# Mutating an antibody Fv against primosomal replication protein N

Target, primosomal replication protein N from Betaproteobacteria: MTRPPPASSQQPESAALLNRVELSGVLIERKALRFTPAGVPVTECLIGHQSEQLEAGSNRRVECEVPAIALGETAHWLQAASPGTRLQLSGFLAARSRHSRQPRLHVTKIEFVEGNQDAKVLQEEG

Starting Fv, numbered sequentially along each chain: VH: QVQLQESGPGLVKPSQTLSLTCSFSGFSLSYLLYDIGWIRQPSGKGLEWLAYISSSGSTYYNPSLKSRLTISKDTSKNQVSLKITSVTAADTAVYFCARKIIIAIEYWGQGTLVTVSS VL: DIQMTQSTSSLSASVGDRVTITCRASQRINKRVAWYQQKPGKAVKLLIYYASSLQSGVPSRFSGSGSGTDYTLTISSLQQEDFATYFCQQSDDDPWTFGQGTKLEIK

Co-folded model of the target and the binder:
């Protein structure tokens, strides 16, 4: 049995494990703060997105709602935000649970946008 | 305080071009994640969406009004304008400007009545 | 186009009453409904969005509910300033369309 070389042990983790999403949106709604069994704060929310995107050579209007979740300090920041707040989010996609493969955005970084294209970094980490 | 204020001619003769302007306070047109547009309401009738322009400048029009509409923005004046060509009595209405996001119209102006009459 | 129907065009009530205004969509719209208050000579005011979320600055006596095709706006204890026309609007598909309105009048 000839062994192939190890697939990913030779490369930086970022190249082999990329799962990064960046999204501009509006906080549509959020659920009440809750906690994991380990005591980690959790905020579940819905993010509304609208933009014009170039796809296959044509501009198209894009509108969607993205379910999102934040844990830890980021959960508290979302609880302090009002619905209608403009956000710039970074995170990764993961399944809702072992029993649901529908993805949601796990938010790891939030920037609150106030009236121009320069995002104001309010809180990035706890 | 976000506020929108319409300005229009009040009276326009048939076949002329109707020009409307929406002025804003409390935000600038460089603000993100919104559309600015126009809605009208003829007397005793329902509301009708006419056109909107996105924060990126893309324009969208009600197809039932075909090519009679032109929406534009002037970021330096914080204004959005609508032109309606070849007006008829059917264009008599209260005209509202509005700021919307994906789920709702966040803010409306007070409306301006435009009457098309010979 | 998605049609939004408010079956009641006019409704009489007294201060203190609980009032319910209904709106039906011609197809399922996934809670993408907003409610507005219109008074003569004043800017139209957003009350409720996403079926049940209260807009900032709107009194808590206003609430929204519904799913699928059927949605309601409720005023739990009517105040003098609440006499107005109320209309729903769907944002599920273009073009956005409005209900015909329900005028709430003093009994």
């Amino acid at each position: 049995m000839t062994r192939p070389p190890p697939a990913s042990s030779q490369q930086p983790e970022s190249a082999a494990l990329l799962n990064r999403v960046e999204l501009s949106g509006v906080l549509i709604e959020r659920k009440a703060l809750r906690f994991t069994p380990a005591g980690v704060p959790v905020t579940e929310c819905l993010i509304g997105h609208q933009s014009e995107q170039l796809e296959a050579g044509s501009n198209r209007r894009v509108e969607c709602e993205v379910p999102a979740i934040a844990l830890g300090e980021t959960a508290h920041w979302l609880q302090a935000a009002s619905p209608g707040t403009r956000l710039q989010l970074s995170g990764f996609l993961a399944a809702r649970s072992r029993h649901s493969r529908q993805p949601r955005l796990h938010v790891t970084k939030i920037e609150f946008v106030e009236g121009n294209q320069d995002a104001k970094v309010l809180q990035e980490e706890g | 305080q976000v506020q929108l204020q319409e300005s229009g001619p009040g009276l326009v003769k048939p076949s002329q071009t109707l020009s409307l302007t929406c002025s804003f306070s409390g935000f600038s047109l460089s603000y993100l994640l919104y559309d600015i547009g126009w809605i009208r309401q003829p007397s005793g009738k329902g509301l009708e969406w006419l056109a909107y322009i996105s924060s990126s400048g893309s324009t969208y029009y009600n197809p039932s009004l075909k090519s009679r509409l032109t929406i534009s923005k002037d970021t330096s004046k914080n204004q959005v304008s609508l032109k309606i060509t070849s007006v008829t009595a059917a264009d008599t209405a209260v005209y509202f400007c509005a700021r919307k996001i994906i789920i709702a119209i966040e803010y409306w102006g007070q409306g301006t009545l435009v009457t098309v009459s010979s | 186009d998605i049609q939004m129907t408010q079956s009641t065009s006019s409704l009489s009530a007294s201060v203190g009453d609980r009032v319910t205004i209904t709106c039906r969509a011609s197809q399922r719209i996934n809670k993408r409904v907003a409610w507005y208050q219109q008074k003569p000579g004043k800017a139209v005011k957003l009350l409720i969005y996403y079926a049940s979320s209260l807009q900032s600055g709107v009194p808590s006596r206003f609430s929204g509910s519904g799913s699928g095709t059927d949605y309601t706006l409720t005023i739990s204890s009517l105040q003098q300033e609440d006499f107005a026309t109320y209309f729903c609007q769907q944002s599920d598909d273009d073009p956005w369309t409005f209900g015909q309105g329900t005028k709430l009048e003093i009994k």

All structures and outcomes here are computed predictions, unverified by measurement.

## Candidate 1

In heavy-chain p.Leu32Thr/p.Ile101Glu, the original leucine has no stable target contact, and the isoleucine grazes target Val26, Gln50 and Arg86. The predicted result is a large loss of binding relative to the starting sequence, which remains the parent.

The variant cannot be placed reliably on the target, so contacts offer no explanation.

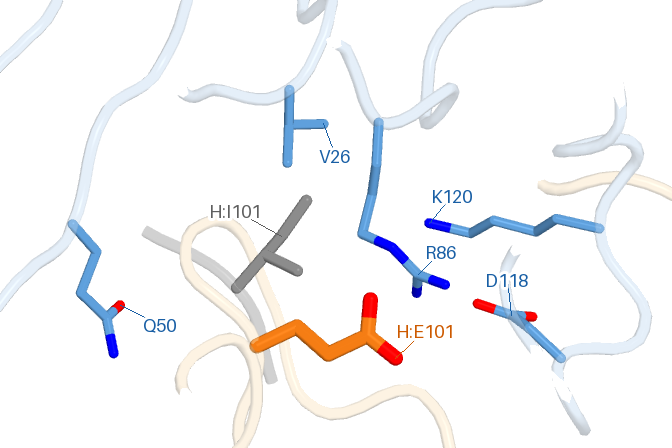
Heavy-chain p.Ile101Glu, old side chain gray and new orange, with target residues including Val26, Gln50 and Arg86 in blue. Here and below, any dashes link polar atoms that lie close in one sampled model; the text follows the consensus of the predictions, so the two can differ.

## Candidate 2

Heavy-chain p.Leu33Met/p.Ile102Tyr replaces a leucine lying against target Ser24, Gly25, Val26 and Arg86, and an isoleucine against target Gly48, Glu63 and Cys64. With both introduced, binding is predicted to improve, and this becomes the parent sequence.

Met33 reaches target His49 and Gln50. Tyr102 hydrogen-bonds to target Glu65 and the Cys64 backbone. Longer reach and added polar bonds plausibly help, though neither mutation is tested alone.

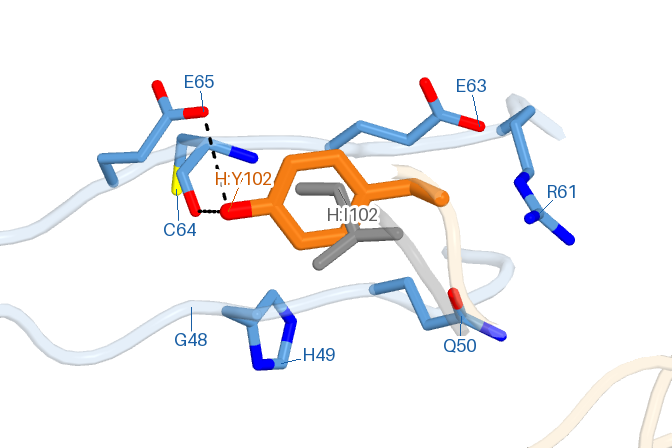
Heavy-chain p.Ile102Tyr with target Gly48, His49, Glu63, Cys64 and Glu65.

## Candidate 3

Heavy-chain p.Tyr31Leu/p.Met33His changes a tyrosine touching target Val113 and Glu114, and the methionine spanning target Ser24 to Val26, His49 and Gln50. It is likely a far poorer binder than the parent sequence and is dropped.

Leu31 makes no lasting contact, and His33 keeps only a backbone hydrogen bond to target Arg86. Lost packing at either position could be responsible.

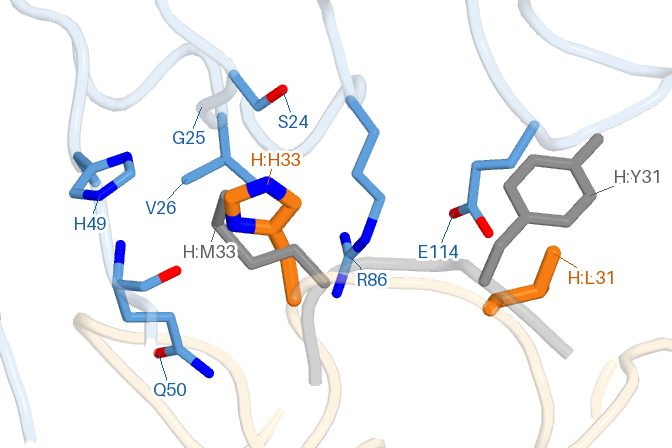
Heavy-chain p.Tyr31Leu/p.Met33His with target Val26, His49, Arg86 and Glu114.

## Candidate 4

Light-chain p.Ser53Glu replaces a serine hydrogen-bonded to target Glu29. Modelled binding comes out level with the parent sequence, which is retained.

Glu53 rests against target Glu29, where added packing may offset repulsion between the acids.

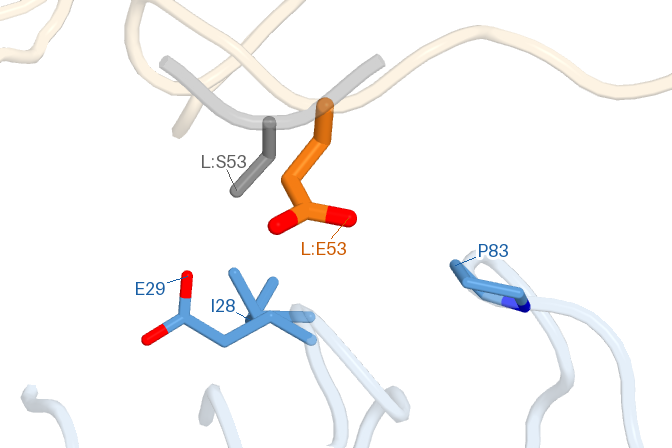
Light-chain p.Ser53Glu with target Ile28, Glu29 and Pro83.

## Candidate 5

This candidate is heavy-chain p.Tyr52Asp/light-chain p.Tyr49Leu. Tyr52 only brushes target Arg61, while framework Tyr49 leans on target Ile28 and hydrogen-bonds to its backbone. If both are replaced, binding is expected to improve, and the pair is carried forward.

Asp52 has no steady contact, and Leu49 still touches target Ile28, without the hydrogen bond. Heavy-chain Lys100 gains a backbone hydrogen bond to target Arg86. Smaller side chains may let the Fv settle differently, but their contributions are not separated.

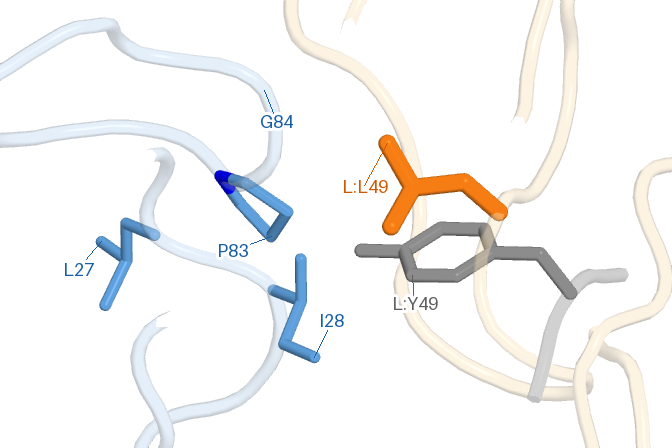
Light-chain p.Tyr49Leu with target Leu27, Ile28, Pro83 and Gly84.

## Candidate 6

Heavy-chain p.Ile101Asn alters a CDR-H3 isoleucine that now sits against target Val26, Gly84 and Arg86. The variant is likely a poorer binder than the parent sequence and is set aside.

Of those target residues, Asn101 touches only Val26. A short polar amide probably covers this patch less well than a hydrophobic side chain.

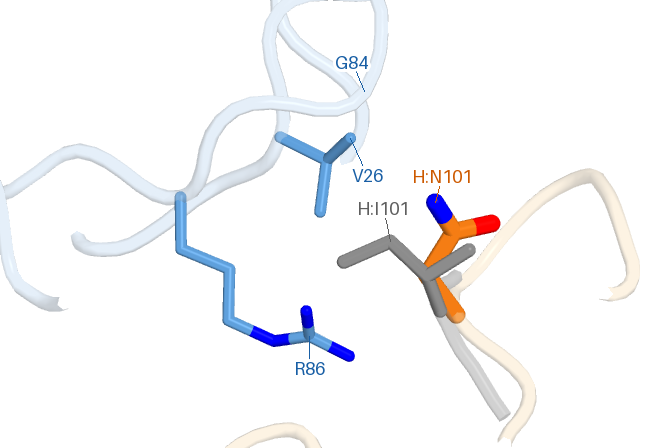
Heavy-chain p.Ile101Asn with target Val26, Gly84 and Arg86.

## Candidate 7

Heavy-chain p.Ile101Trp replaces the same isoleucine on target Val26, Gly84 and Arg86. The binding prediction is parity with the parent sequence, so isoleucine stays.

Trp101 keeps target Val26 and trades the other two for Ile28 and Gly48. The new nonpolar contacts seem to compensate for those lost.

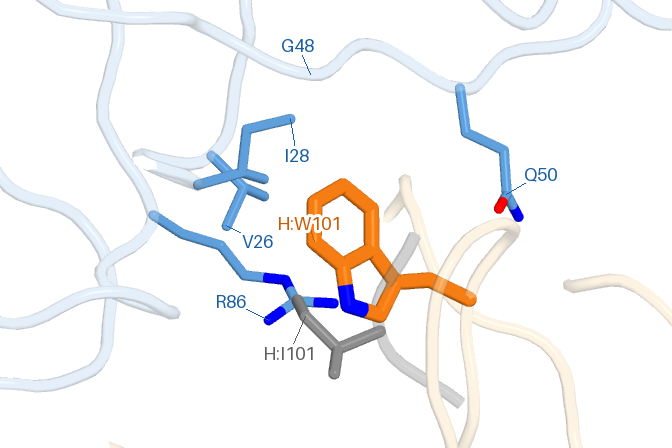
Heavy-chain p.Ile101Trp, the old binder overlaid on the new pose, with target Val26, Ile28 and Gly48.

## Candidate 8

Light-chain p.Tyr50Arg/p.Ser53Tyr alters CDR-L2. Tyr50 covers target Ile28, Glu29 and Leu46 and hydrogen-bonds to Glu65, while Ser53 touches target Pro83 and bonds to the Ile28 backbone. With these mutations, binding is predicted to weaken greatly, and neither is kept.

Arg50 contacts only target Glu65, forming a salt bridge, and Tyr53 takes over target Ile28, Glu29 and Leu46. Light-chain Lys31 loses its salt bridge to target Glu29. The relocated ring apparently cannot substitute for the original arrangement.

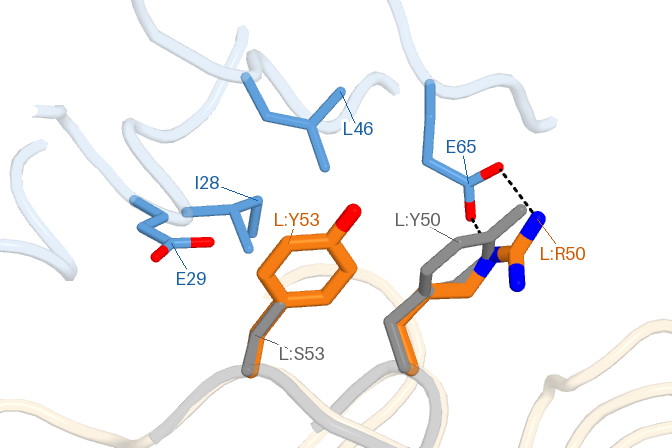
Light-chain p.Tyr50Arg/p.Ser53Tyr, the old binder overlaid on the new pose, with target Ile28, Glu29, Leu46 and Glu65.

## Candidate 9

Heavy-chain p.Tyr34Asp removes a CDR-H1 tyrosine that rests on target Arg86 and hydrogen-bonds to Glu114. Predicted binding is on par with the parent sequence, which stands.

Asp34 forms a salt bridge with target Arg86, perhaps an even trade for the tyrosine's contacts.

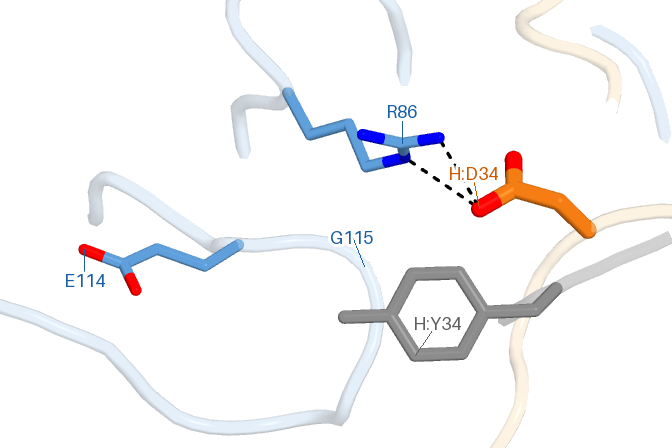
Heavy-chain p.Tyr34Asp with target Arg86, Glu114 and Gly115.

## Candidate 10

Heavy-chain p.Arg99Tyr replaces a CDR-H3 arginine that pairs with target Glu114 but lies near the similarly charged target Arg86. The computed result is a loss of binding relative to the parent sequence, so arginine stays.

Tyr99 touches and hydrogen-bonds to target Arg86, while heavy-chain Lys100 loses its backbone bond there. Losing that bond and the salt bridge may outweigh the relief of repulsion.

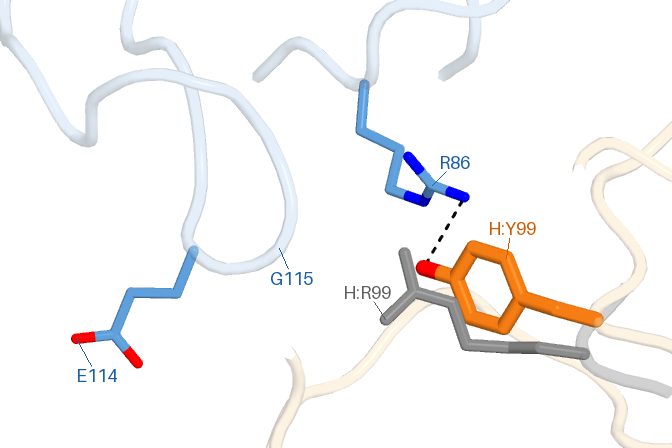
Heavy-chain p.Arg99Tyr with target Arg86, Glu114 and Gly115.

## Candidate 11

Heavy-chain p.Ser58Arg/p.Ile101Glu changes a serine hydrogen-bonded to target Glu52 and the isoleucine on target Val26, Gly84 and Arg86. If both mutations are introduced, binding is expected to weaken sharply, and the parent sequence is retained.

No dependable binding pose emerges. Candidate 1 shares Glu101, suggesting that an acid suits this patch poorly, although that mutation is never isolated.

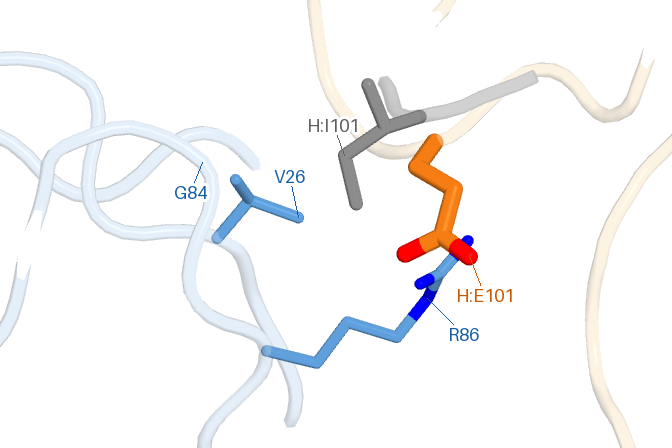
Heavy-chain p.Ile101Glu, overlaid on the earlier design's pose, with target Val26, Gly84 and Arg86.

## Candidate 12

Light-chain p.Ser91Arg lengthens a CDR-L3 residue with no consistent target contact. It is predicted to be a better binder than the parent sequence and takes its place.

Arg91 forms a salt bridge with target Glu63, despite approaching target Arg61. Heavy-chain Met33 and Tyr102 regain backbone hydrogen bonds to target Arg86 and Gln50, respectively. Together these gains probably exceed the repulsion.

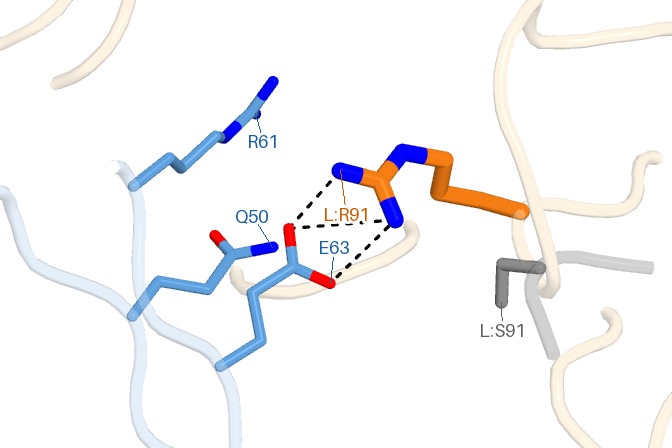
Light-chain p.Ser91Arg with target Gln50, Arg61 and Glu63.

## Candidate 13

Heavy-chain p.Ile101Asn/light-chain p.Leu49Tyr replaces the isoleucine on target Val26, Gly84 and Arg86 and the leucine on target Ile28. Modelled binding shows a large loss relative to the parent sequence, and both mutations are discarded.

The pose shifts. Asn101 only skims the target, while Tyr49 hydrogen-bonds to the backbone of target Pro83 and Gly84. Heavy-chain Tyr34, Lys100 and Tyr102 lose hydrogen bonds. Asn101 alone costs less in an earlier parent, so the tyrosine may add to the damage.

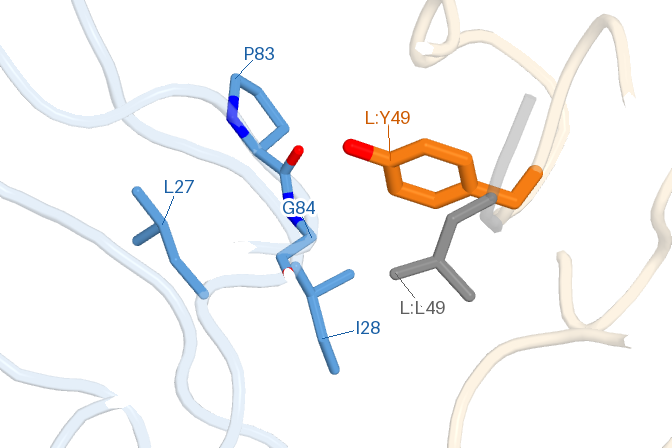
Light-chain p.Leu49Tyr with target Leu27, Ile28, Pro83 and Gly84.

## Candidate 14

In heavy-chain p.Tyr107His/light-chain p.Tyr50Lys, the first tyrosine has no stable contact, and the second covers target Ile28, Glu29, Leu46 and Glu65. With both replaced, binding is predicted to weaken, so the parent sequence stays.

His107 also lacks stable contact. Lys50 forms a salt bridge with target Glu65 but leaves Glu29, which again loses its pairing with light-chain Lys31. As in candidate 8, a positive charge seems a poor substitute for the ring, though both tests include a second mutation.

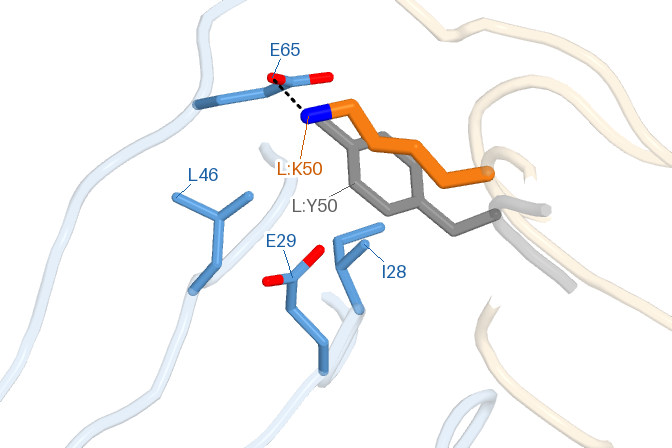
Light-chain p.Tyr50Lys with target Ile28, Glu29, Leu46 and Glu65.

## Final design

Candidate 12 is the best overall, with predicted binding far better than the start. It carries heavy-chain p.Leu33Met/p.Tyr52Asp/p.Ile102Tyr and light-chain p.Tyr49Leu/p.Ser91Arg, and its interface is modelled with confidence.

Final sequence: VH: QVQLQESGPGLVKPSQTLSLTCSFSGFSLSYLMYDIGWIRQPSGKGLEWLADISSSGSTYYNPSLKSRLTISKDTSKNQVSLKITSVTAADTAVYFCARKIYIAIEYWGQGTLVTVSS VL: DIQMTQSTSSLSASVGDRVTITCRASQRINKRVAWYQQKPGKAVKLLILYASSLQSGVPSRFSGSGSGTDYTLTISSLQQEDFATYFCQQRDDDPWTFGQGTKLEIK

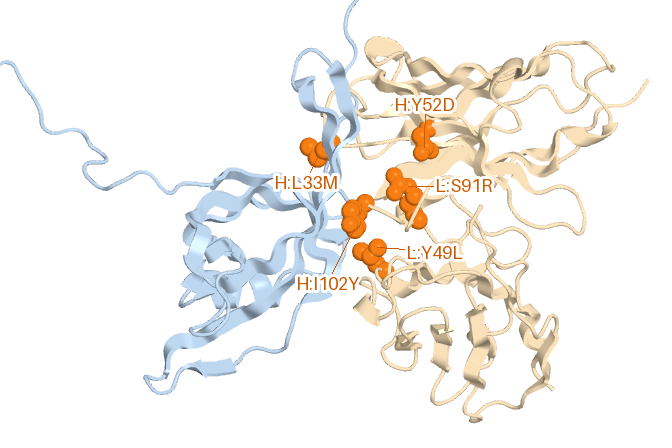
The final complex, target pale blue and binder pale orange, with side chains that differ from the start as orange spheres.

In the heavy chain, the predictions favor a hydrophobic residue at 101 on target Val26, with isoleucine and tryptophan comparable. They also favor Met33 together with Tyr102, whose ring covers target Gly48 and whose hydroxyl can bond to Glu65. Around target Arg86, heavy-chain Arg99 is preferred to tyrosine, while position 34 accepts tyrosine or aspartate.

In the light chain, they favor Arg91 opposite target Glu63 and, on evidence from paired mutations, compact Leu49 on target Ile28 and aromatic Tyr50 across target Ile28, Glu29 and Leu46. They argue against asparagine and probably glutamate at heavy-chain 101, against stripping the packing from heavy-chain 31 and 33 together, and against trading light-chain Tyr50 for a positive charge.